Mutating a nanobody against CutA

The target is the bacterial divalent-cation tolerance protein CutA.

Target sequence: MQALFVYVTTSDRAEAERIAAAAIEERLAACANVFDGAQSLYWWQGKAERSAETLLIMKTMEDRMDALSARVASLHGYDCPCVAAMPIVAGNPDYLAWIEAETRPGPRDAG

Starting nanobody, numbered sequentially along the chain: EVQLVESGGGLVQAGGSLRLSCVASGITISNDAMAWYRQPPGNERDWVATIGSSRTYYADSVKGRFTVSRDNAKNTLYLQMNSLEPEDTATYYCWDYDNYIWGQGTLVTVSS

Folding the sequences together gives this model.
Amino acid sequence: MQALFVYVTTSDRAEAERIAAAAIEERLAACANVFDGAQSLYWWQGKAERSAETLLIMKTMEDRMDALSARVASLHGYDCPCVAAMPIVAGNPDYLAWIEAETRPGPRDAG
Amino acid sequence: EVQLVESGGGLVQAGGSLRLSCVASGITISNDAMAWYRQPPGNERDWVATIGSSRTYYADSVKGRFTVSRDNAKNTLYLQMNSLEPEDTATYYCWDYDNYIWGQGTLVTVSS
């Protein structure tokens, strides 16, 4: 099954951390990286906009992506949140294997 | 032509063992992440086991009973299935994470 690199932007770090924590705890993503200091430039409702945002990168499997996207939308402050996935076409075999194992539904242990 | 071909499926009684093979042609799998999945009749395809370069991972339902391995000289992935149960009945597929390719599947039927 395809491993996915998931790109998310949020308005601030606290939002990214809430989304990341939920995604990891619920086994929707294997890991998350949070980066401050993104400057976003885009067209919105006919206007060129600039904003400071936080970047959230997650790794998951394709069978988790719909649930992950829905969970991000439920926690995100935006009406149309930036959530996009890219295929991981190659990587460290042990890392790819780990992504699969850590994204299976339900708790495997309480610890 | 690039393909993965599974074999070794069949009918086996509960408690029995089978070894599945997945032979790769047109690619070399020695350094790839590889997996076994299974599709029970009328159900979705489920993850079974994954092998990396130095680590292996198993679904909870097969831990202790199934072992994934590879033989690089034969360009072949294996699944050793022991203590088989009727719930293990499925079509078994191999998957290459690096080449994004499925095998054709081999049917395993476990009778009670």

Every structure and effect described here comes from a computer model's assessment of the interface, not from measurement.

Mutant 1. What happens with Arg55Lys in CDR2 and Tyr97Asp and Asp98Asn in CDR3? Prediction: computed binding is about unchanged, and the starting nanobody remains the working design. The binder adopts a different pose. Position 55 leaves target Asp94, and Asn98 has no steady partner. Position 97 trades its hydrogen bond to target Glu100 for a salt bridge with target Arg64, so new contacts may offset the old.

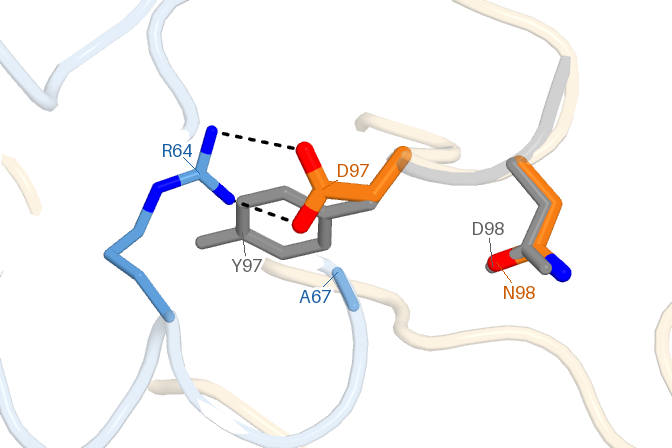
Tyr97Asp and Asp98Asn near target Arg64 and Ala67, with the old binder laid onto the new pose (old side chains gray, new ones orange, target residues blue). Each close-up shows one of several predicted models, with close polar atoms joined by dashes; the discussion ignores those that don't recur across predictions.

Mutant 2. How does the binder fare with Arg55Gly and Tyr97Val? Prediction: binding is much weaker, and the model cannot place the binder reliably. Arg55 lay against target Asp94, and Tyr97 hydrogen-bonded to target Glu100. Glycine has no side chain and valine no hydroxyl, so two separate holds may be loosened together.

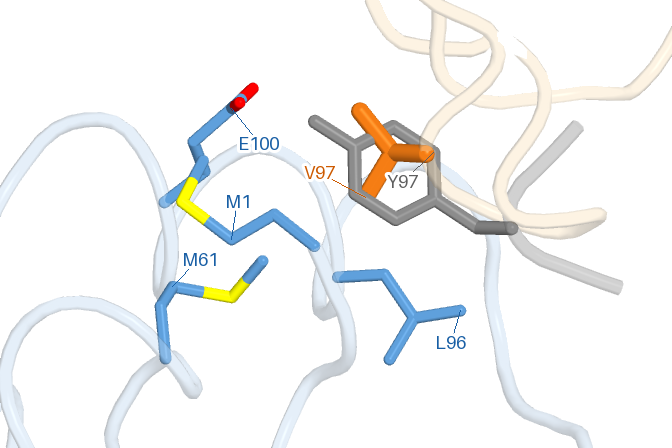
Tyr97Val with target Met1, Met61, Leu96 and Glu100.

Mutant 3. What follows from Ser54Thr and Arg55Lys in CDR2, with Asp98Tyr in CDR3? Prediction: the set stabilizes the complex, and all three mutations enter the working design. Thr54 and Lys55 preserve their predecessors' hydrogen bonds to target Asp94. Where the binder's Asp98 only grazed the target, Tyr98 rests against Leu96 and hydrogen-bonds to the backbone of Gly91. A ring with a polar tip suits this mixed surface and plausibly explains the gain, although it is not tested alone.

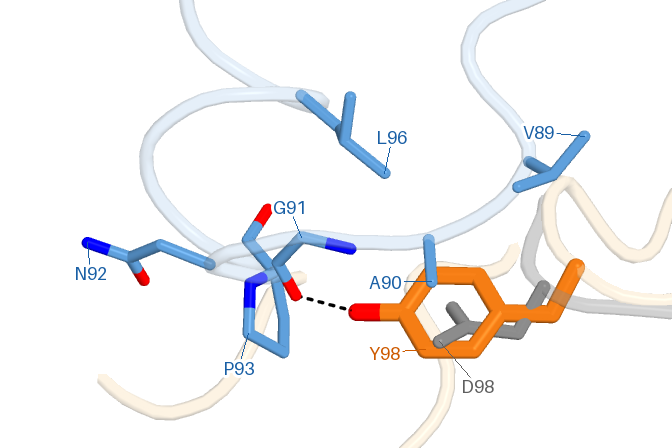
Asp98Tyr beside target Val89 to Pro93 and Leu96.

Mutant 4. What about Asp32Asn in CDR1, Thr50Asp in CDR2 and Tyr100Gly in CDR3? Prediction: computed binding drops steeply, and the pose changes. Position 50 leaves target Ala97 to form a salt bridge with target Arg64, while position 32 loses its faint contact with target Pro93. Gly100 gives up the tyrosine's contacts with target Gln2, Ile88 and Val89. The new charge pair apparently cannot compensate.

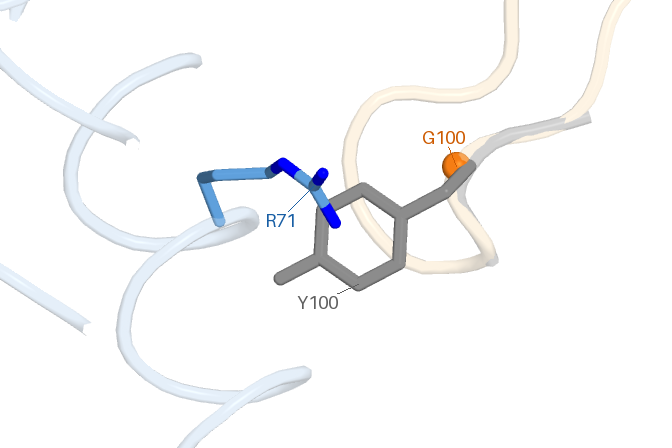
Tyr100Gly near target Arg71, with the old binder laid onto the new pose.

Mutant 5. Where do Asn31Pro in CDR1, Tyr97Trp and Tyr98Ser lead? Prediction: the mutant comes out far behind. Position 31 stays peripheral. Trp97 lies against target Ala3, Met61 and Leu96 but lacks the hydrogen bond to Glu100, and Ser98 makes no steady contact. The binder's framework residues Tyr37 and Trp102 also lose contacts with target Met1. Extra bulk at 97 seems a poor exchange for these losses.

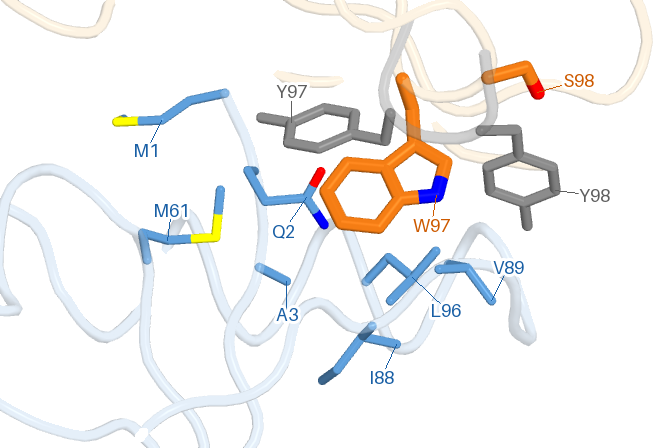
Tyr97Trp and Tyr98Ser with target Met1, Ala3, Met61, Val89 and Leu96.

Mutant 6. What is the effect of Thr54Ser, Tyr97Met and Tyr100Trp? Prediction: they are severely damaging, and no dependable pose emerges. Serine at 54 already bonded to target Asp94 in the starting design, so suspicion falls on CDR3. There, the replaced tyrosines hydrogen-bonded to target Glu100 and to the backbone of target Ile88 and Val89, and neither new residue has a hydroxyl.

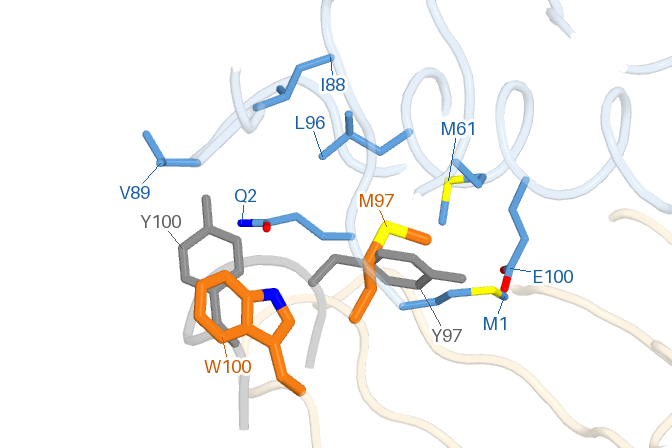
Tyr97Met and Tyr100Trp with target Gln2, Met61, Ile88, Val89 and Glu100.

Mutant 7. How does the complex respond to Asn31Ile, Lys55Ile and, in CDR3, Trp95Arg? Prediction: it is greatly destabilized. The pose shifts, and none of the new residues keeps a steady contact. Trp95 had covered target Met1 and hydrogen-bonded to its backbone, and Lys55 had engaged target Asp94. A flexible, charged arginine is probably a poor substitute for a flat ring against methionine.

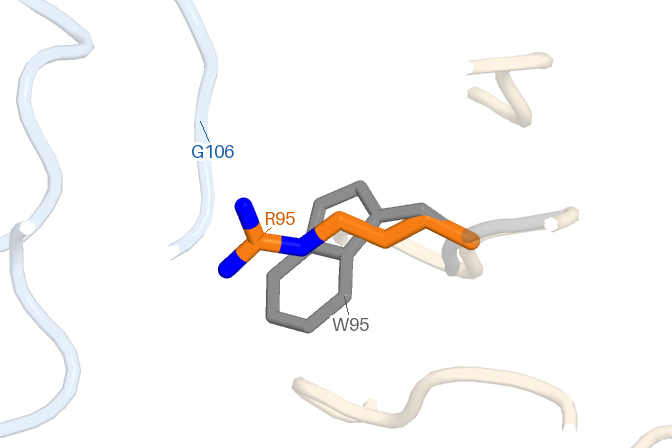
Trp95Arg near target Gly106, with the old binder laid onto the new pose.

Mutant 8. What do Lys55Tyr and Tyr97Asn do together? Prediction: computed binding falls sharply, leaving the binder's placement uncertain. Tyr97 touched target Met1 and Met61 while bonding to Glu100; asparagine is polar but may be too short to do both jobs. Replacing Lys55 also removes a positive charge beside the target's acidic Asp94.

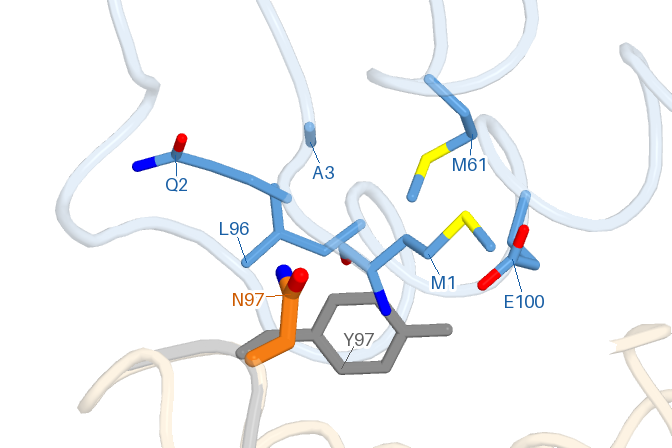
Tyr97Asn laid onto the earlier pose, with target Met1, Met61, Leu96 and Glu100.

Mutant 9. What comes of Asn31Asp and Tyr100Arg? Prediction: binding is stronger, and both mutations join the working design. Asp31 only brushes target Pro93, as asparagine did. Arg100 still meets target Gln2 but drops the tyrosine's contacts with Ile88 and Val89. The binder's Tyr97 also loses some packing, though it keeps its hydrogen bond to target Glu100. These contacts do not explain the gain, and neither mutation can be credited alone.

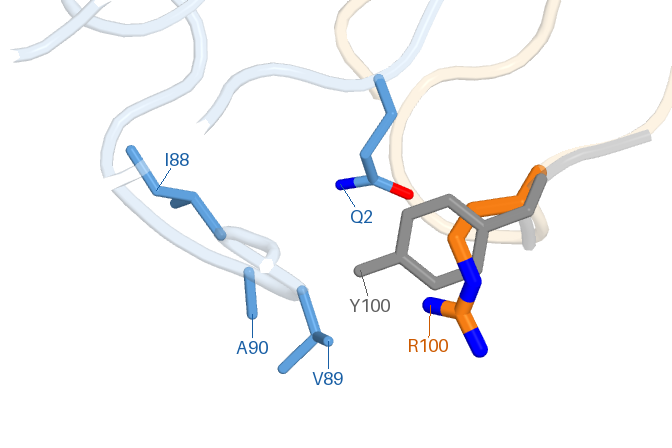
Tyr100Arg beside target Gln2, Ile88, Val89 and Ala90.

Mutant 10. How do Tyr57Glu in CDR2, Tyr97Ile and Tyr98Thr play out? Prediction: they destabilize the complex substantially, and the pose shifts. Tyr57 spanned the target's helical Ala97, Trp98 and Ala101, whereas Glu57 reaches only Ala101. Ile97 touches target Glu100 without bonding to it, and Thr98 loses the bond to target Gly91. Removing three rings probably sacrifices too much close fit.

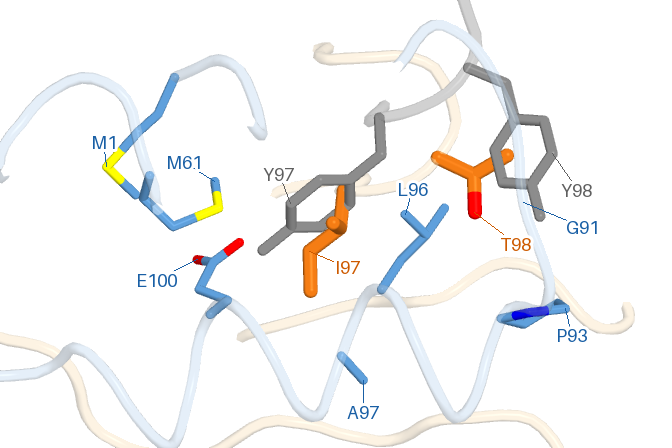
Tyr97Ile and Tyr98Thr with target Gly91, Leu96, Ala97 and Glu100.

Mutant 11. What happens with Ser53His in CDR2 and Tyr97Leu? Prediction: the pair falls well behind the working design. His53 keeps its backbone bond to target Asp94 but loses serine's side-chain bond. Leu97 lies against target Met61 and Glu100, with no polar group for the carboxylate. New hydrogen bonds appear elsewhere, but seemingly cannot make up for these two and for the one lost between binder Tyr37 and target Met1.

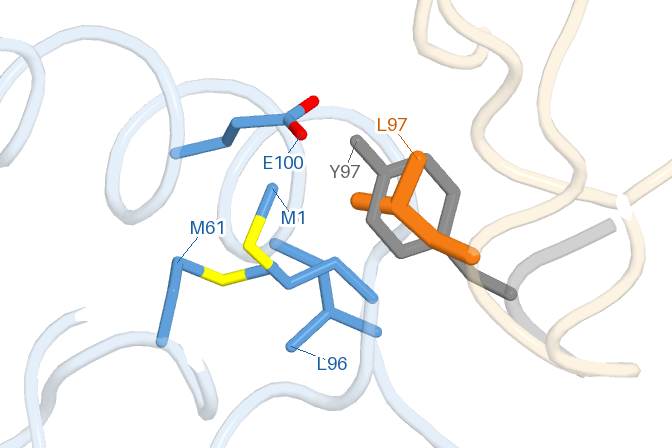
Tyr97Leu with target Met1, Met61, Leu96 and Glu100.

Mutant 12. What results from Thr50Asn and Gly52Glu in CDR2, plus Tyr98Asn? Prediction: binding is far weaker, and the model settles on no trustworthy arrangement. Thr50 rested on target Ala97, and Gly52 sat near target Pro93 and Asp94, where glutamate could bring crowding and charge repulsion. Asn98 also removes the ring that lay against target Ala90 and Leu96.

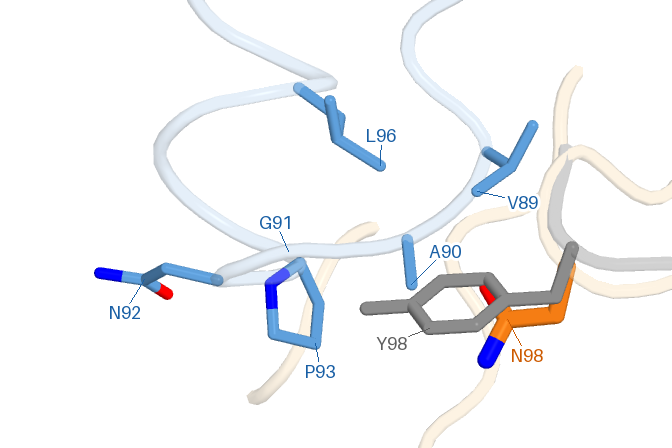
Tyr98Asn laid onto the earlier pose, with target Ala90, Gly91 and Leu96.

Mutant 13. What if serines go in through Asp31Ser and Tyr57Ser? Prediction: computed binding goes down a long way. Position 31 skims target Pro93 before and after. Ser57, however, leaves target Ala97 and Trp98 and scarcely reaches Ala101. Uncovering this nonpolar face of the helix is the likelier cause, though a role for Asp31 cannot be excluded.

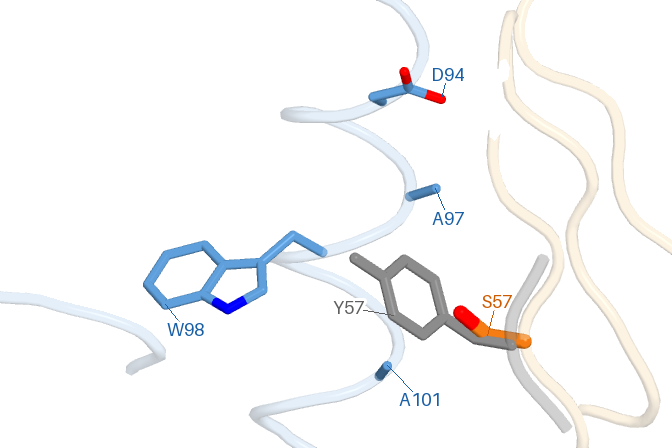
Tyr57Ser facing target Asp94, Ala97, Trp98 and Ala101.

Mutant 14. How do Thr54Leu, Tyr57Leu and Arg100Met compare with the working design? Prediction: they are highly damaging. Met100 retains the contact with target Gln2. Leu54 keeps only the backbone bond to target Asp94, and Leu57 covers target Ala97 and Ala101 but misses Trp98. This suggests that hydrophobicity cannot replace a well-placed hydroxyl or a broad ring.

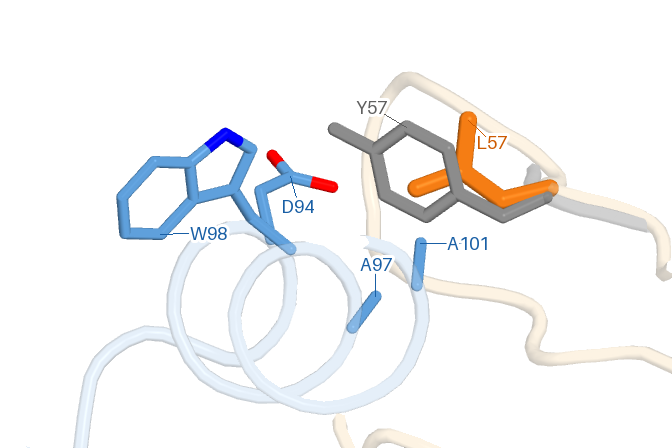
Tyr57Leu facing target Asp94, Ala97, Trp98 and Ala101.

Mutant 15. What is the outcome of Gly52Ala, Thr54Ile and Tyr57Phe? Prediction: the complex is much less stable. Phe57 preserves all of the tyrosine's packing partners, which points toward the other mutations. Ile54 lacks the side-chain bond to target Asp94, and Ala52 presses against target Pro93 and Asp94 while binder Ser53 loses contact with Pro93. Even a methyl group may crowd this loop.

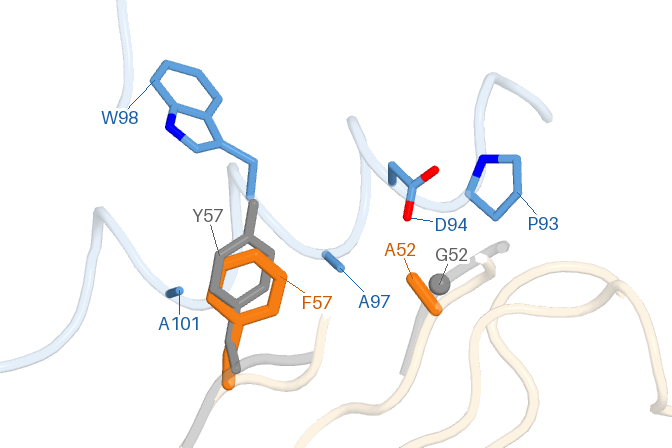
Tyr57Phe and Gly52Ala with target Pro93, Asp94, Ala97, Trp98 and Ala101.

Mutant 16. What do Asp31Glu, Gly52Asn and Tyr98Ala bring? Prediction: binding weakens greatly. Neither Glu31 nor Ala98 holds a steady contact, so the hydrogen bond to target Gly91 is gone. Asn52 meets target Asp94, while the unchanged binder Thr54 loses its bonds to that residue. A side chain at 52 again appears to disturb its neighbors.

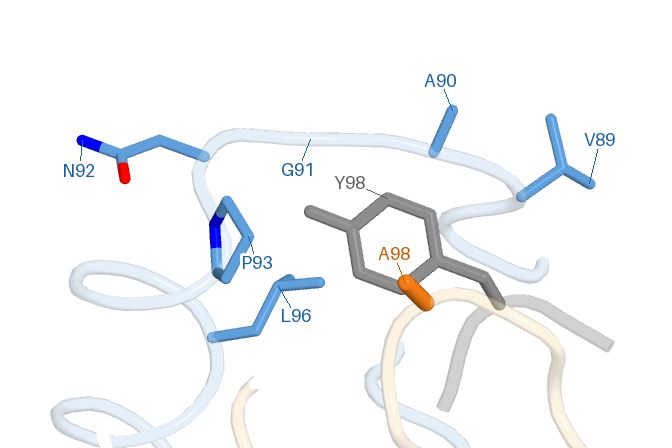
Tyr98Ala beside target Ala90, Gly91 and Leu96.

Mutant 17. Where do Thr50Ser, Thr54Pro and Tyr97Gly leave the binder? Prediction: it comes out behind. Proline has neither a backbone NH nor a hydroxyl, and positions 53 and 54 both lose bonds to target Asp94. Gly97 makes no steady contact, and binder Tyr98 loses its hold on target Gly91 and Leu96. Ser50 stays on target Ala97 and gains a hydrogen bond to Glu100, perhaps softening the loss.

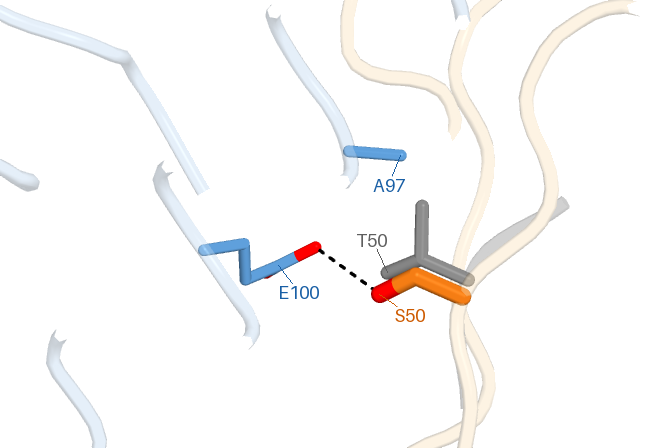
Thr50Ser with target Ala97 and Glu100.

The best design overall is mutant 9, carrying Asn31Asp, Ser54Thr, Arg55Lys, Asp98Tyr and Tyr100Arg. Its predicted binding is much stronger than the starting nanobody's, and its interface is modelled with moderate confidence.

Final sequence: EVQLVESGGGLVQAGGSLRLSCVASGITISDDAMAWYRQPPGNERDWVATIGSTKTYYADSVKGRFTVSRDNAKNTLYLQMNSLEPEDTATYYCWDYYNRIWGQGTLVTVSS

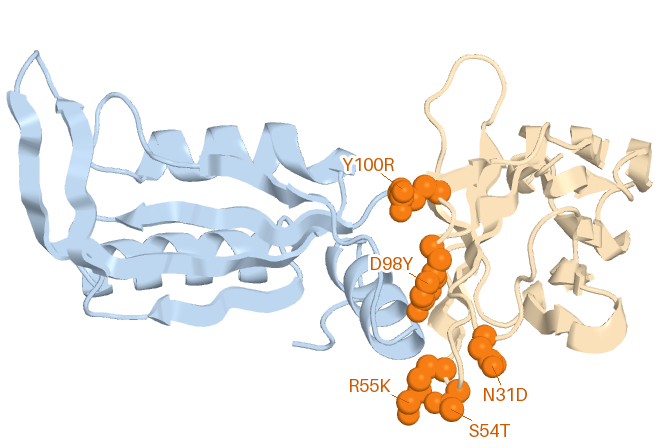
The whole final complex, with the target pale blue, the binder pale orange and the side chains that differ from the start as orange spheres.

What does CutA want from a binder? Since every mutant combines mutations, the preferences at single positions are inferences. The predictions favor a binder that follows the target helix from Pro93 to Ala101 while also holding the target's N-terminal Met1. In CDR2, that means small hydroxyl side chains at 53 and 54, with lysine or arginine at 55, around target Asp94. Glycine at 52 leaves room for this approach, and an aromatic ring at 57 covers target Ala97, Trp98 and Ala101.

In CDR3, the predictions favor tryptophan at 95 against target Met1, tyrosine at 97 bonding to target Glu100, and tyrosine at 98 reaching target Gly91 and Leu96. Aspartate at 31 and arginine at 100 are favored as a pair, for unclear reasons. In the binder's framework, Tyr37 and Trp102 meet target Met1 and Trp47 meets the end of the helix, though none is tested by mutation.

The predictions argue against adding a side chain at 52, putting nonpolar residues at 54, or removing the rings at 57, 95, 97 and 98. The only mutant that replaces Tyr97 without a predicted loss adopts a different pose altogether.